Designing a nanobody against a Lactobacillus delbrueckii PAS domain

The site on this PAS domain-containing protein from Lactobacillus delbrueckii poses a mixed chemical problem. Aromatic and aliphatic side chains lie among charged groups and exposed backbone, spread over loops, helices and strands, so a binder has to cover greasy surface while giving the polar groups partners. All structures here are computed, and the effect of each replacement is judged from a model of the interface, without any experiment.

Target sequence: MEVEQAEEKARPALTDSFIEFAEGSLSYEQLSAVLDLLTLDLVFVDKDDVIRYFGGSCGFYPHSKNDLSMNLFSIHMPKSVSKVKAIVDDLRSGRKDKHAFWFEVRGRFVYIQYLAVRNKAGEYLGVLEVLQDITDLRALQGKKKEL

Starting nanobody: QVQLVESGGGPVEAGGSLRLSCAASGRTNEDYDYAWFRQAPGKEREFLSVLILFLDRISIADSVKGRFTMSRDPAKITVYLQMNGLKPEDTAVYYCAATNPDQFRDVYGGKGYADWGQGTQVTVSS

A model of the two together, with the target as the first chain:
């Protein structure tokens, strides 16, 4: 009966962890797997400057679960703290939505972004750090449109 | 290659403090990360801390957080491990290690480190 199958479709809300987005939904398992495939390193720091999440698969920056729940500034050497605080202050205040830095290290070209994260109401949720090894991207030449 | 020499180990009473030093020489620059590990008899090598130099960031293992801190001398290529509130369980050989500049691996398990010091013994008596 179609009514019973419609009620069975509602069961995922009772037993499954589905996350609804404006443009679709993902299970926890799907979201976790997708984030882990991104060829970059992610760090999310919440509105209270607390490190909450590491993601991605670049492996360029060694992630440490030991840093989860730590204050962002406490994991920086004292000489760097003022710069990090200035970056965060710009993002929190809305003076900038992004800071970006790039340099060569360990024979690779690294691109780092600090992005302000806001909800749809414009409220500050924190900072997303995105680190990319763009060495191979910078070396691409020509085109590749075939398998 | 980086040559690493640890010092500052020795006997200490429980509750005491020690400061370990790791002098780095040879090909030392901002490409290298420096770490402290320890190994107690009959146990696997344990990660303690890492300085990710190009980001000027330090990560410390939960097991010693609040008691151990890591620092460096900005004028020299020397990293330190300050150990406070020492316990008999902290008795181990302490190693300094540096990452190979050609590796972008998870270094918390020790596999990503190409250069190791000889180790310094710390013995905490009760």
């Amino acid at each position: 009966m179609e009514v019973e199958q419609a009620e069975e479709k509602a069961r995922p809300a009772l037993t499954d962890s589905f996350i609804e987005f404006a443009e679709g939904s993902l299970s926890y398992e799907q979201l976790s797997a997708v984030l882990d495939l991104l060829t970059l390193d992610l760090v999310f720091v919440d509105k209270d400057d607390v490190i909450r999440y590491f993601g991605g698969s670049c492996g360029f920056y060694p992630h440490s679960k030991n840093d989860l729940s730590m204050n962002l500034f406490s994991i920086h050497m004292p000489k760097s703290v003022s710069k990090v605080k200035a970056i965060v202050d710009d993002l929190r205040s809305g003076r900038k939505d992004k800071h970006a830095f790039w340099f060569e290290v360990r024979g690779r070209f690294v691109y780092i972004q600090y992005l302000a994260v806001r909800n749809k109401a414009g409220e500050y949720l924190g900072v997303l750090e995105v680190l990319q090894d763009i060495t191979d991207l910078r070396a691409l030449q020509g085109k590749k449109k075939e398998l | 290659q980086v040559q690493l020499v640890e010092s500052g180990g020795g006997p200490v009473e429980a509750g005491g403090s020690l400061r370990l030093s790791c002098a780095a020489s040879g090909r030392t620059n901002e490409d290298y990360d420096y770490a402290w590990f320890r190994q107690a008899p009959g146990k696997e090598r344990e990660f303690l801390s890492v300085l990710i130099l190009f980001l000027d960031r330090i990560s410390i293992a939960d097991s010693v957080k609040g008691r151990f801190t890591m620092s460096r001398d900005p004028a020299k290529i020397t990293v330190y491990l300050q150990m406070n509130g020492l316990k008999p369980e902290d008795t181990a050989v302490y190693y300094c290690a540096a990452t190979n500049p050609d590796q972008f691996r998870d270094v918390y398990g020790g596999k990503g480190y190409a250069d190791w010091g000889q180790g310094t013994q710390v013995t905490v008596s009760s």

Residues are numbered sequentially along each chain, without an antibody numbering scheme. Each candidate is built on the best design so far, the incumbent, and compared with it.

The first candidate puts tyrosine in place of Leu51, lysine in place of Leu55 and threonine in place of Asp56, all in the nanobody's CDR2, and is predicted to bind far worse. In the starting design, the leucines rest on the target's Met77 and Tyr61 respectively, while Asp56 hydrogen-bonds to its Ser80 and Met77 backbone. The candidate yields no reliable complex, so the damage cannot be traced to any one replacement.

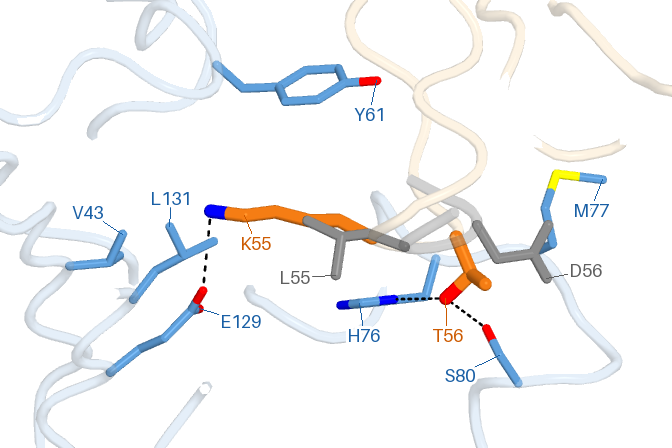
Threonine in place of Asp56 and lysine in place of Leu55 near target Tyr61, Met77 and Ser80, with old side chains gray, new ones orange and target residues blue. Here and below, any dashes link polar atoms that lie close in one sampled model; the text goes by what most predictions agree on, which may be fewer bonds.

With methionine in place of Leu55, predicted binding is improved. Leucine touches only the target's Tyr61, whereas methionine also reaches its Ile112. The longer, unbranched chain probably fits this hydrophobic surface more closely, enough to offset a lost hydrogen bond between the nanobody's Arg57 and that tyrosine. This candidate becomes the incumbent.

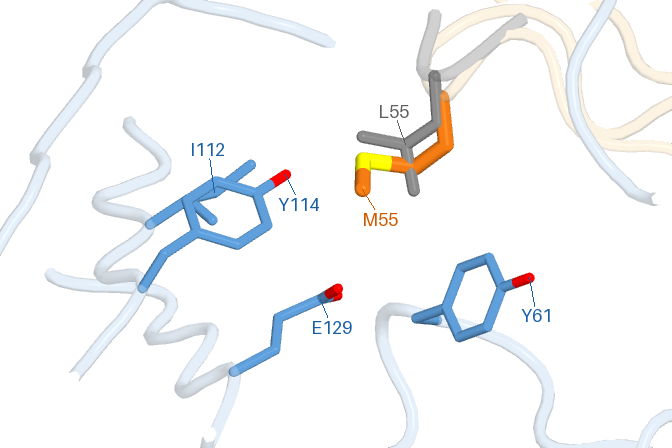
Methionine in place of Leu55, beside target Tyr61 and Ile112.

Isoleucine in place of Asp33, in CDR1, is computed to be strongly unfavorable. The aspartate forms a salt bridge with the target's Arg106, which a hydrocarbon side chain cannot do. The model finds no dependable pose without it, suggesting that this charge pair helps position the nanobody.

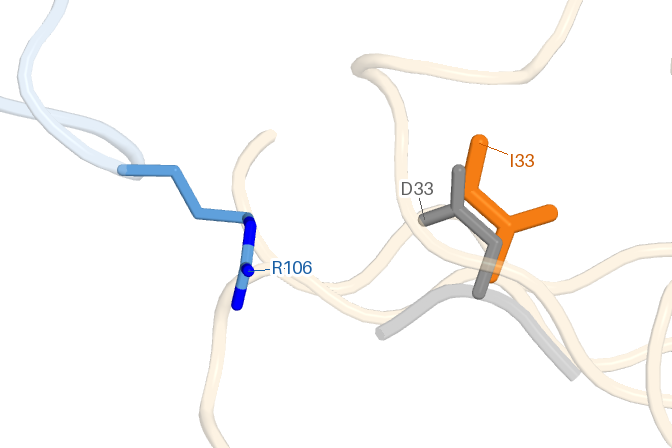
Isoleucine in place of Asp33, with target Arg106.

Tyrosine in place of Phe104, in CDR3, leaves predicted binding essentially unchanged. Phenylalanine lies against the target's Phe60, Pro62 and Arg106, while tyrosine only grazes Pro62, and the nanobody's Phe54 also loses touch with Arg106. The contacts do not explain why this costs so little. The incumbent stays.

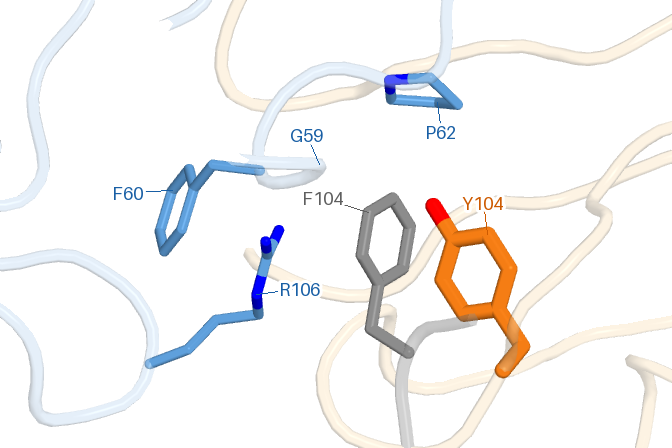
Tyrosine in place of Phe104, near target Phe60, Pro62 and Arg106.

The next candidate combines tyrosine in place of Asp102, leucine in place of Phe104 and phenylalanine in place of Tyr108, and is predicted to bind about as well as the incumbent. Tyr102 engages the target's Arg106 through packing and a hydrogen bond to its backbone, where aspartate had no lasting contact. Leu104 keeps Arg106 but gives up the target's Phe60 and Pro62. Phe108 still covers target Pro62, His63 and Ser64, without the hydrogen bond to the Pro62 backbone. Gains and losses may cancel, and nothing is carried forward.

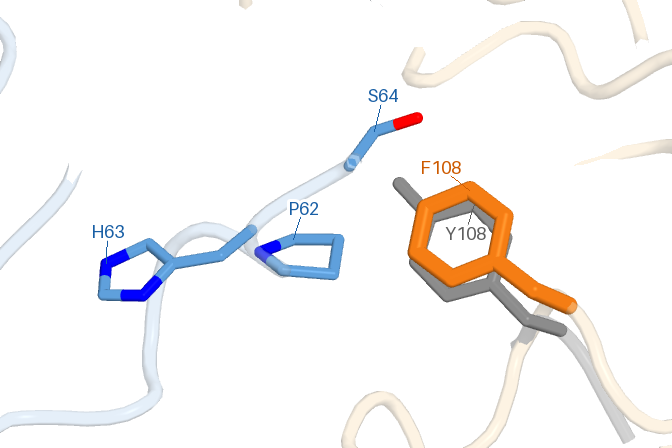
Phenylalanine in place of Tyr108, against target Pro62, His63 and Ser64.

Predicted binding is reduced by leucine in place of Met55 together with proline in place of Gln103 and phenylalanine in place of Tyr108. Proline picks up the target's Phe60, but Leu55 falls short of its Ile112 and Phe108 lets go of its Pro62. The return to leucine is a plausible cause, since it undoes an earlier gain, although this candidate cannot separate the replacements.

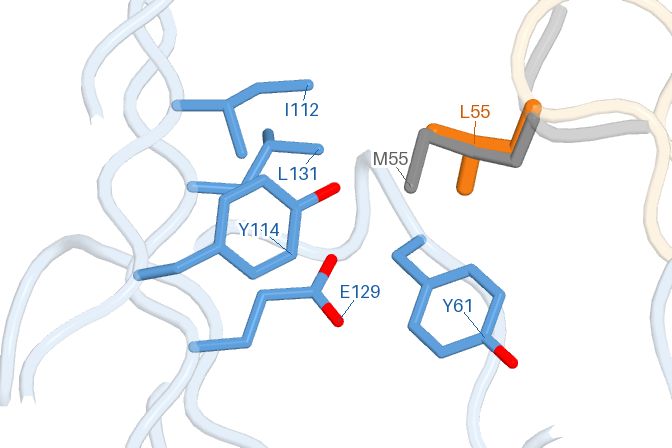
Leucine in place of Met55, near target Tyr61 and Ile112.

A candidate with glycine in place of Ser59 is predicted to bind much worse. This CDR2 serine hydrogen-bonds to the target's Ser64 and Asp67. Glycine removes the hydroxyl and makes the backbone more flexible, and either could explain why no credible complex emerges.

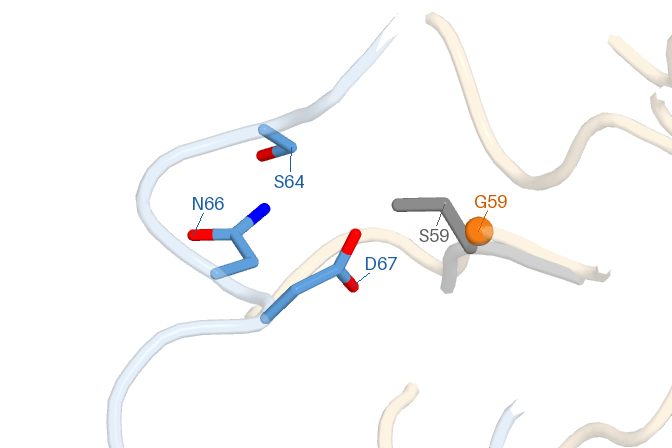
Glycine in place of Ser59, with target Ser64, Asn66 and Asp67.

Arginine in place of Asp31, methionine in place of Phe54 and glutamine in place of Tyr108 together reduce predicted binding sharply. In the incumbent, Asp31 hydrogen-bonds to the backbone of target Arg106, Tyr108 covers the loop around target Pro62, and Phe54 sits among the target's Phe60, Tyr61, Phe103, Val105 and Leu131. With no trustworthy pose to inspect, both the loss of aromatic rings and a new positive charge near Arg106 remain suspects.

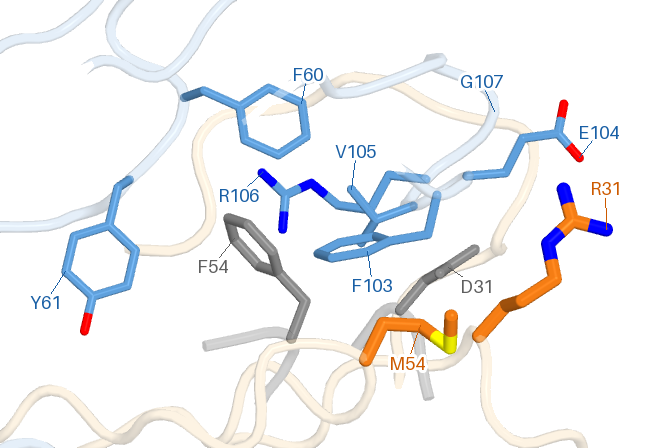
Methionine in place of Phe54 and arginine in place of Asp31, near target Phe60, Phe103, Val105 and Arg106.

For arginine in place of Ser59, the computed effect is highly unfavorable. Arginine could in principle pair with the target's Asp67, but the model cannot settle on a complex. A long side chain probably lacks room where serine bonds at short range to target Ser64 and Asp67.

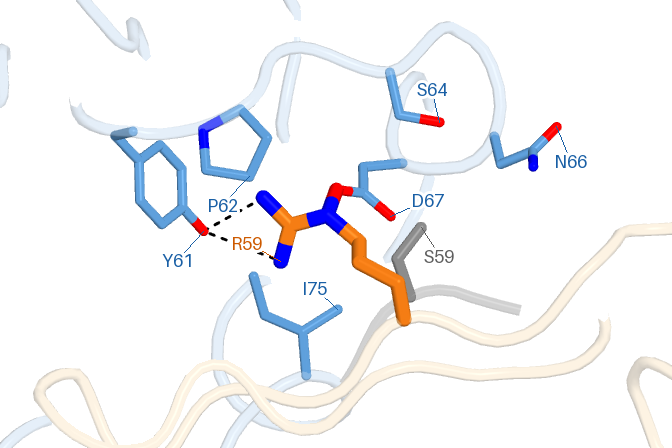
Arginine in place of Ser59, among target Tyr61, Ser64, Asp67 and Ile75.

With tyrosine in place of Asp102, proline in place of Gln103 and phenylalanine in place of Tyr108, the nanobody is predicted to bind better. Tyr102 now lies against the target's Phe60, Arg106 and Arg108, a setting that suits a ring able to stack with aromatic and guanidinium groups. Pro103, like the glutamine, has no persistent contact, and Phe108 keeps the tyrosine's packing without its hydrogen bond. Elsewhere, the nanobody's Arg57 regains its bond to target Tyr61, and its Phe104 leaves Arg106. No replacement can be credited alone, and all three enter the new incumbent.

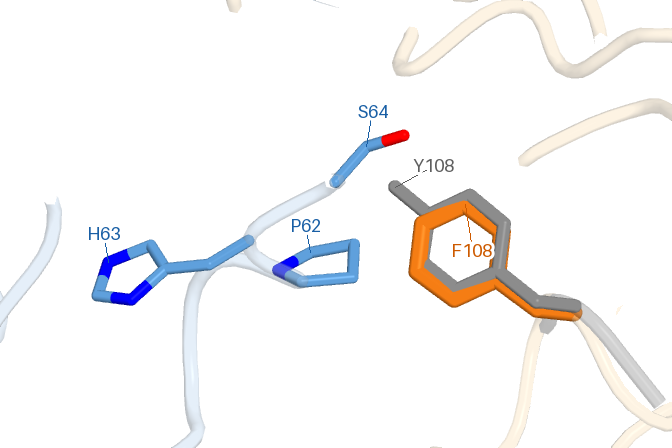
Phenylalanine in place of Tyr108, alongside target Pro62, His63 and Ser64.

Leucine in place of Met55, now by itself, is computed to be unfavorable. Contact with the target's Tyr61 survives and that with its Ile112 disappears, and a new hydrogen bond from the nanobody's Tyr102 to target Asp133 does not compensate. The preference for methionine thus holds with either version of CDR3.

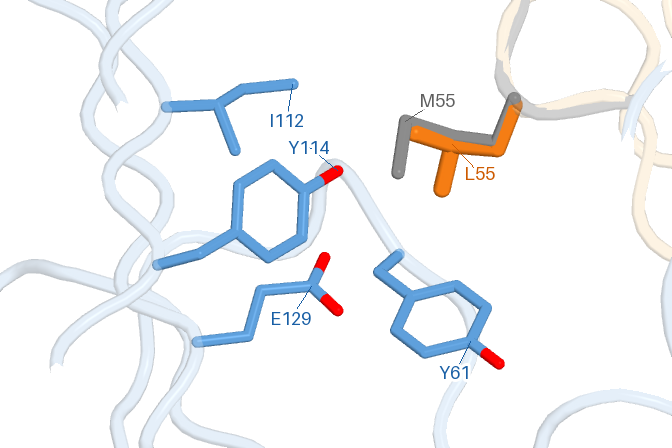
Leucine in place of Met55, with target Tyr61, Ile112 and Tyr114.

Alanine in place of Ser59 greatly reduces predicted binding and leaves no convincing pose. Alanine is nearly the size of serine and lacks the flexibility of glycine. Taken with the other replacements here, this points to a need for a small hydroxyl-bearing side chain that can bond to the target's Ser64 and Asp67.

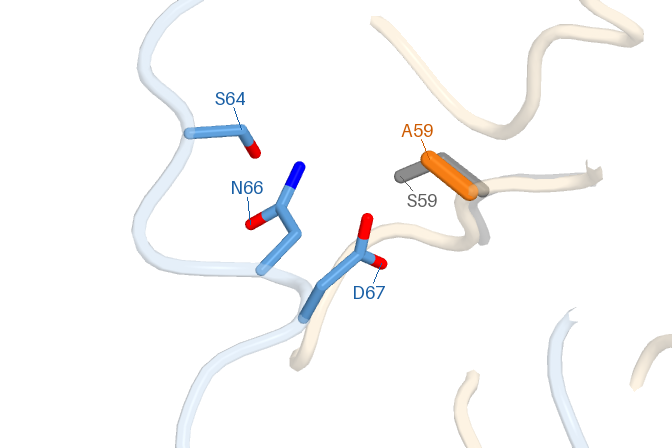
Alanine in place of Ser59, facing target Ser64 and Asp67.

A candidate carrying isoleucine in place of Glu30, tyrosine in place of Asp33 and glutamine in place of Tyr102 is predicted to bind worse. Position 30 stays clear of the target either way. Tyr33 trades the salt bridge to target Arg106 for glancing contact with Phe60 and Pro62, and Gln102 merely brushes target Gly59. The nanobody's Asn100, Pro101 and Pro103 gain some packing, apparently too little to make up for the charge pair and the ring.

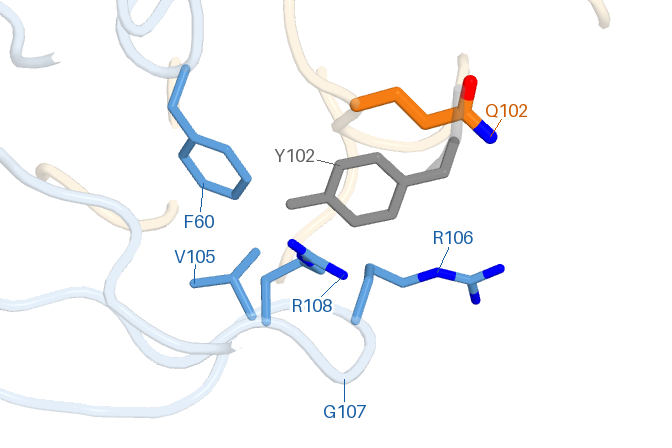
Glutamine in place of Tyr102, near target Phe60, Arg106 and Arg108.

Leucine in place of Phe104 is computed to be favorable. In this incumbent the phenylalanine no longer has a stable partner, whereas leucine sits against the target's Pro62 and its backbone hydrogen-bonds to that of target Gly59. The smaller side chain may let the loop settle closer. The same replacement was part of an earlier neutral combination, so its value may depend on its neighbors. It joins the incumbent.

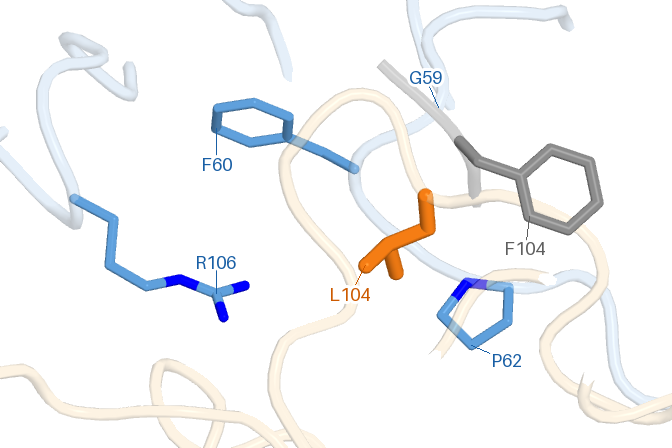
Leucine in place of Phe104, near target Gly59, Phe60 and Pro62, with the old binder laid onto the new pose.

Predicted binding is reduced with glycine in place of Tyr102, phenylalanine in place of Leu104 and threonine in place of Arg105. Glycine gives up the packing on the target's Phe60 and Arg108. Phe104 keeps the backbone bond to target Gly59 but moves from Pro62 toward target Ser57 and Cys58, and position 105 has no lasting contact before or after. Losing the tyrosine ring and reversing the leucine gain could both contribute.

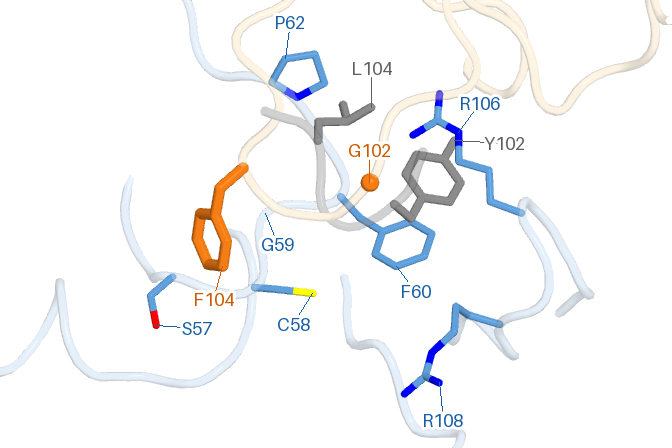
Phenylalanine in place of Leu104 and glycine in place of Tyr102, near target Gly59, Phe60, Pro62 and Arg108.

Tyrosine in place of Asp31, serine in place of Phe54 and tyrosine in place of Arg57 give a candidate predicted to bind far worse. It removes the ring from the target's hydrophobic patch and the positive partner of its Glu129, and alters the residue whose backbone bonds to its Arg106. No reliable pose remains to show which matters most.

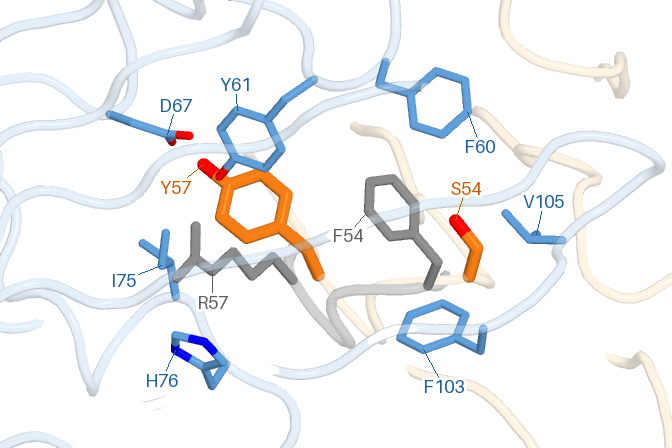
Tyrosine in place of Arg57 and serine in place of Phe54, near target Phe60, Tyr61, His76 and Phe103, with the variant laid onto the earlier design's pose.

Threonine in place of Arg57 is computed to be very unfavorable. Arginine hydrogen-bonds to the target's Tyr61 and His76 and forms a salt bridge with its Glu129. Threonine retains packing on target Ile75 and His76 but none of those polar links, presumably because it has neither the reach nor the charge.

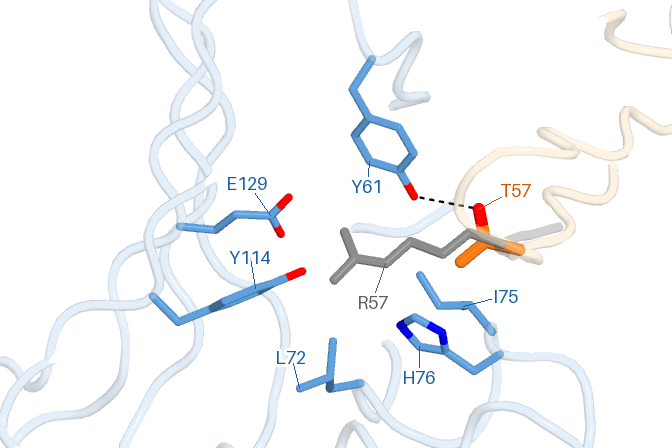
Threonine in place of Arg57, among target Tyr61, Ile75, His76 and Glu129.

The best design overall carries Met55, Tyr102, Pro103, Leu104 and Phe108. It has a confidently modelled interface and is predicted to bind far better than the starting nanobody.

Final sequence: QVQLVESGGGPVEAGGSLRLSCAASGRTNEDYDYAWFRQAPGKEREFLSVLILFMDRISIADSVKGRFTMSRDPAKITVYLQMNGLKPEDTAVYYCAATNPYPLRDVFGGKGYADWGQGTQVTVSS

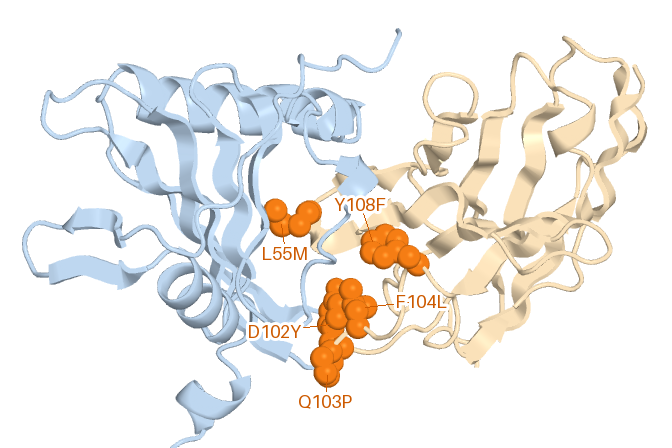
The whole final complex, with the target pale blue, the binder pale orange and side chains that differ from the start as orange spheres.

The predictions favor a binder that keeps its polar anchors: an acid at position 33 for the target's Arg106, arginine at 57 for its Glu129, Tyr61 and His76, and serine at 59 for its Ser64 and Asp67. The nanobody's Asp56 and Ile58 bond backbone to backbone with target Met77 and Ile75, and its Phe54 fills the patch formed by target Phe60, Phe103, Val105 and Leu131. These look worth preserving, although Phe54 and Asp56 are changed only in combinations and Ile58 not at all.

Around those anchors, the predictions favor well-fitted nonpolar and aromatic surface. Methionine is preferred to leucine at 55, even though its contact with target Ile112 does not persist in the final model. In CDR3, the favored arrangement has tyrosine at 102 against target Phe60 and Arg108, leucine at 104 beside target Gly59 and Pro62, and an aromatic ring at 108, whose hydroxyl appears dispensable. The changes to avoid are removing the charge at 33 or 57, shrinking or enlarging the serine at 59, and stripping the rings from 54 or 102.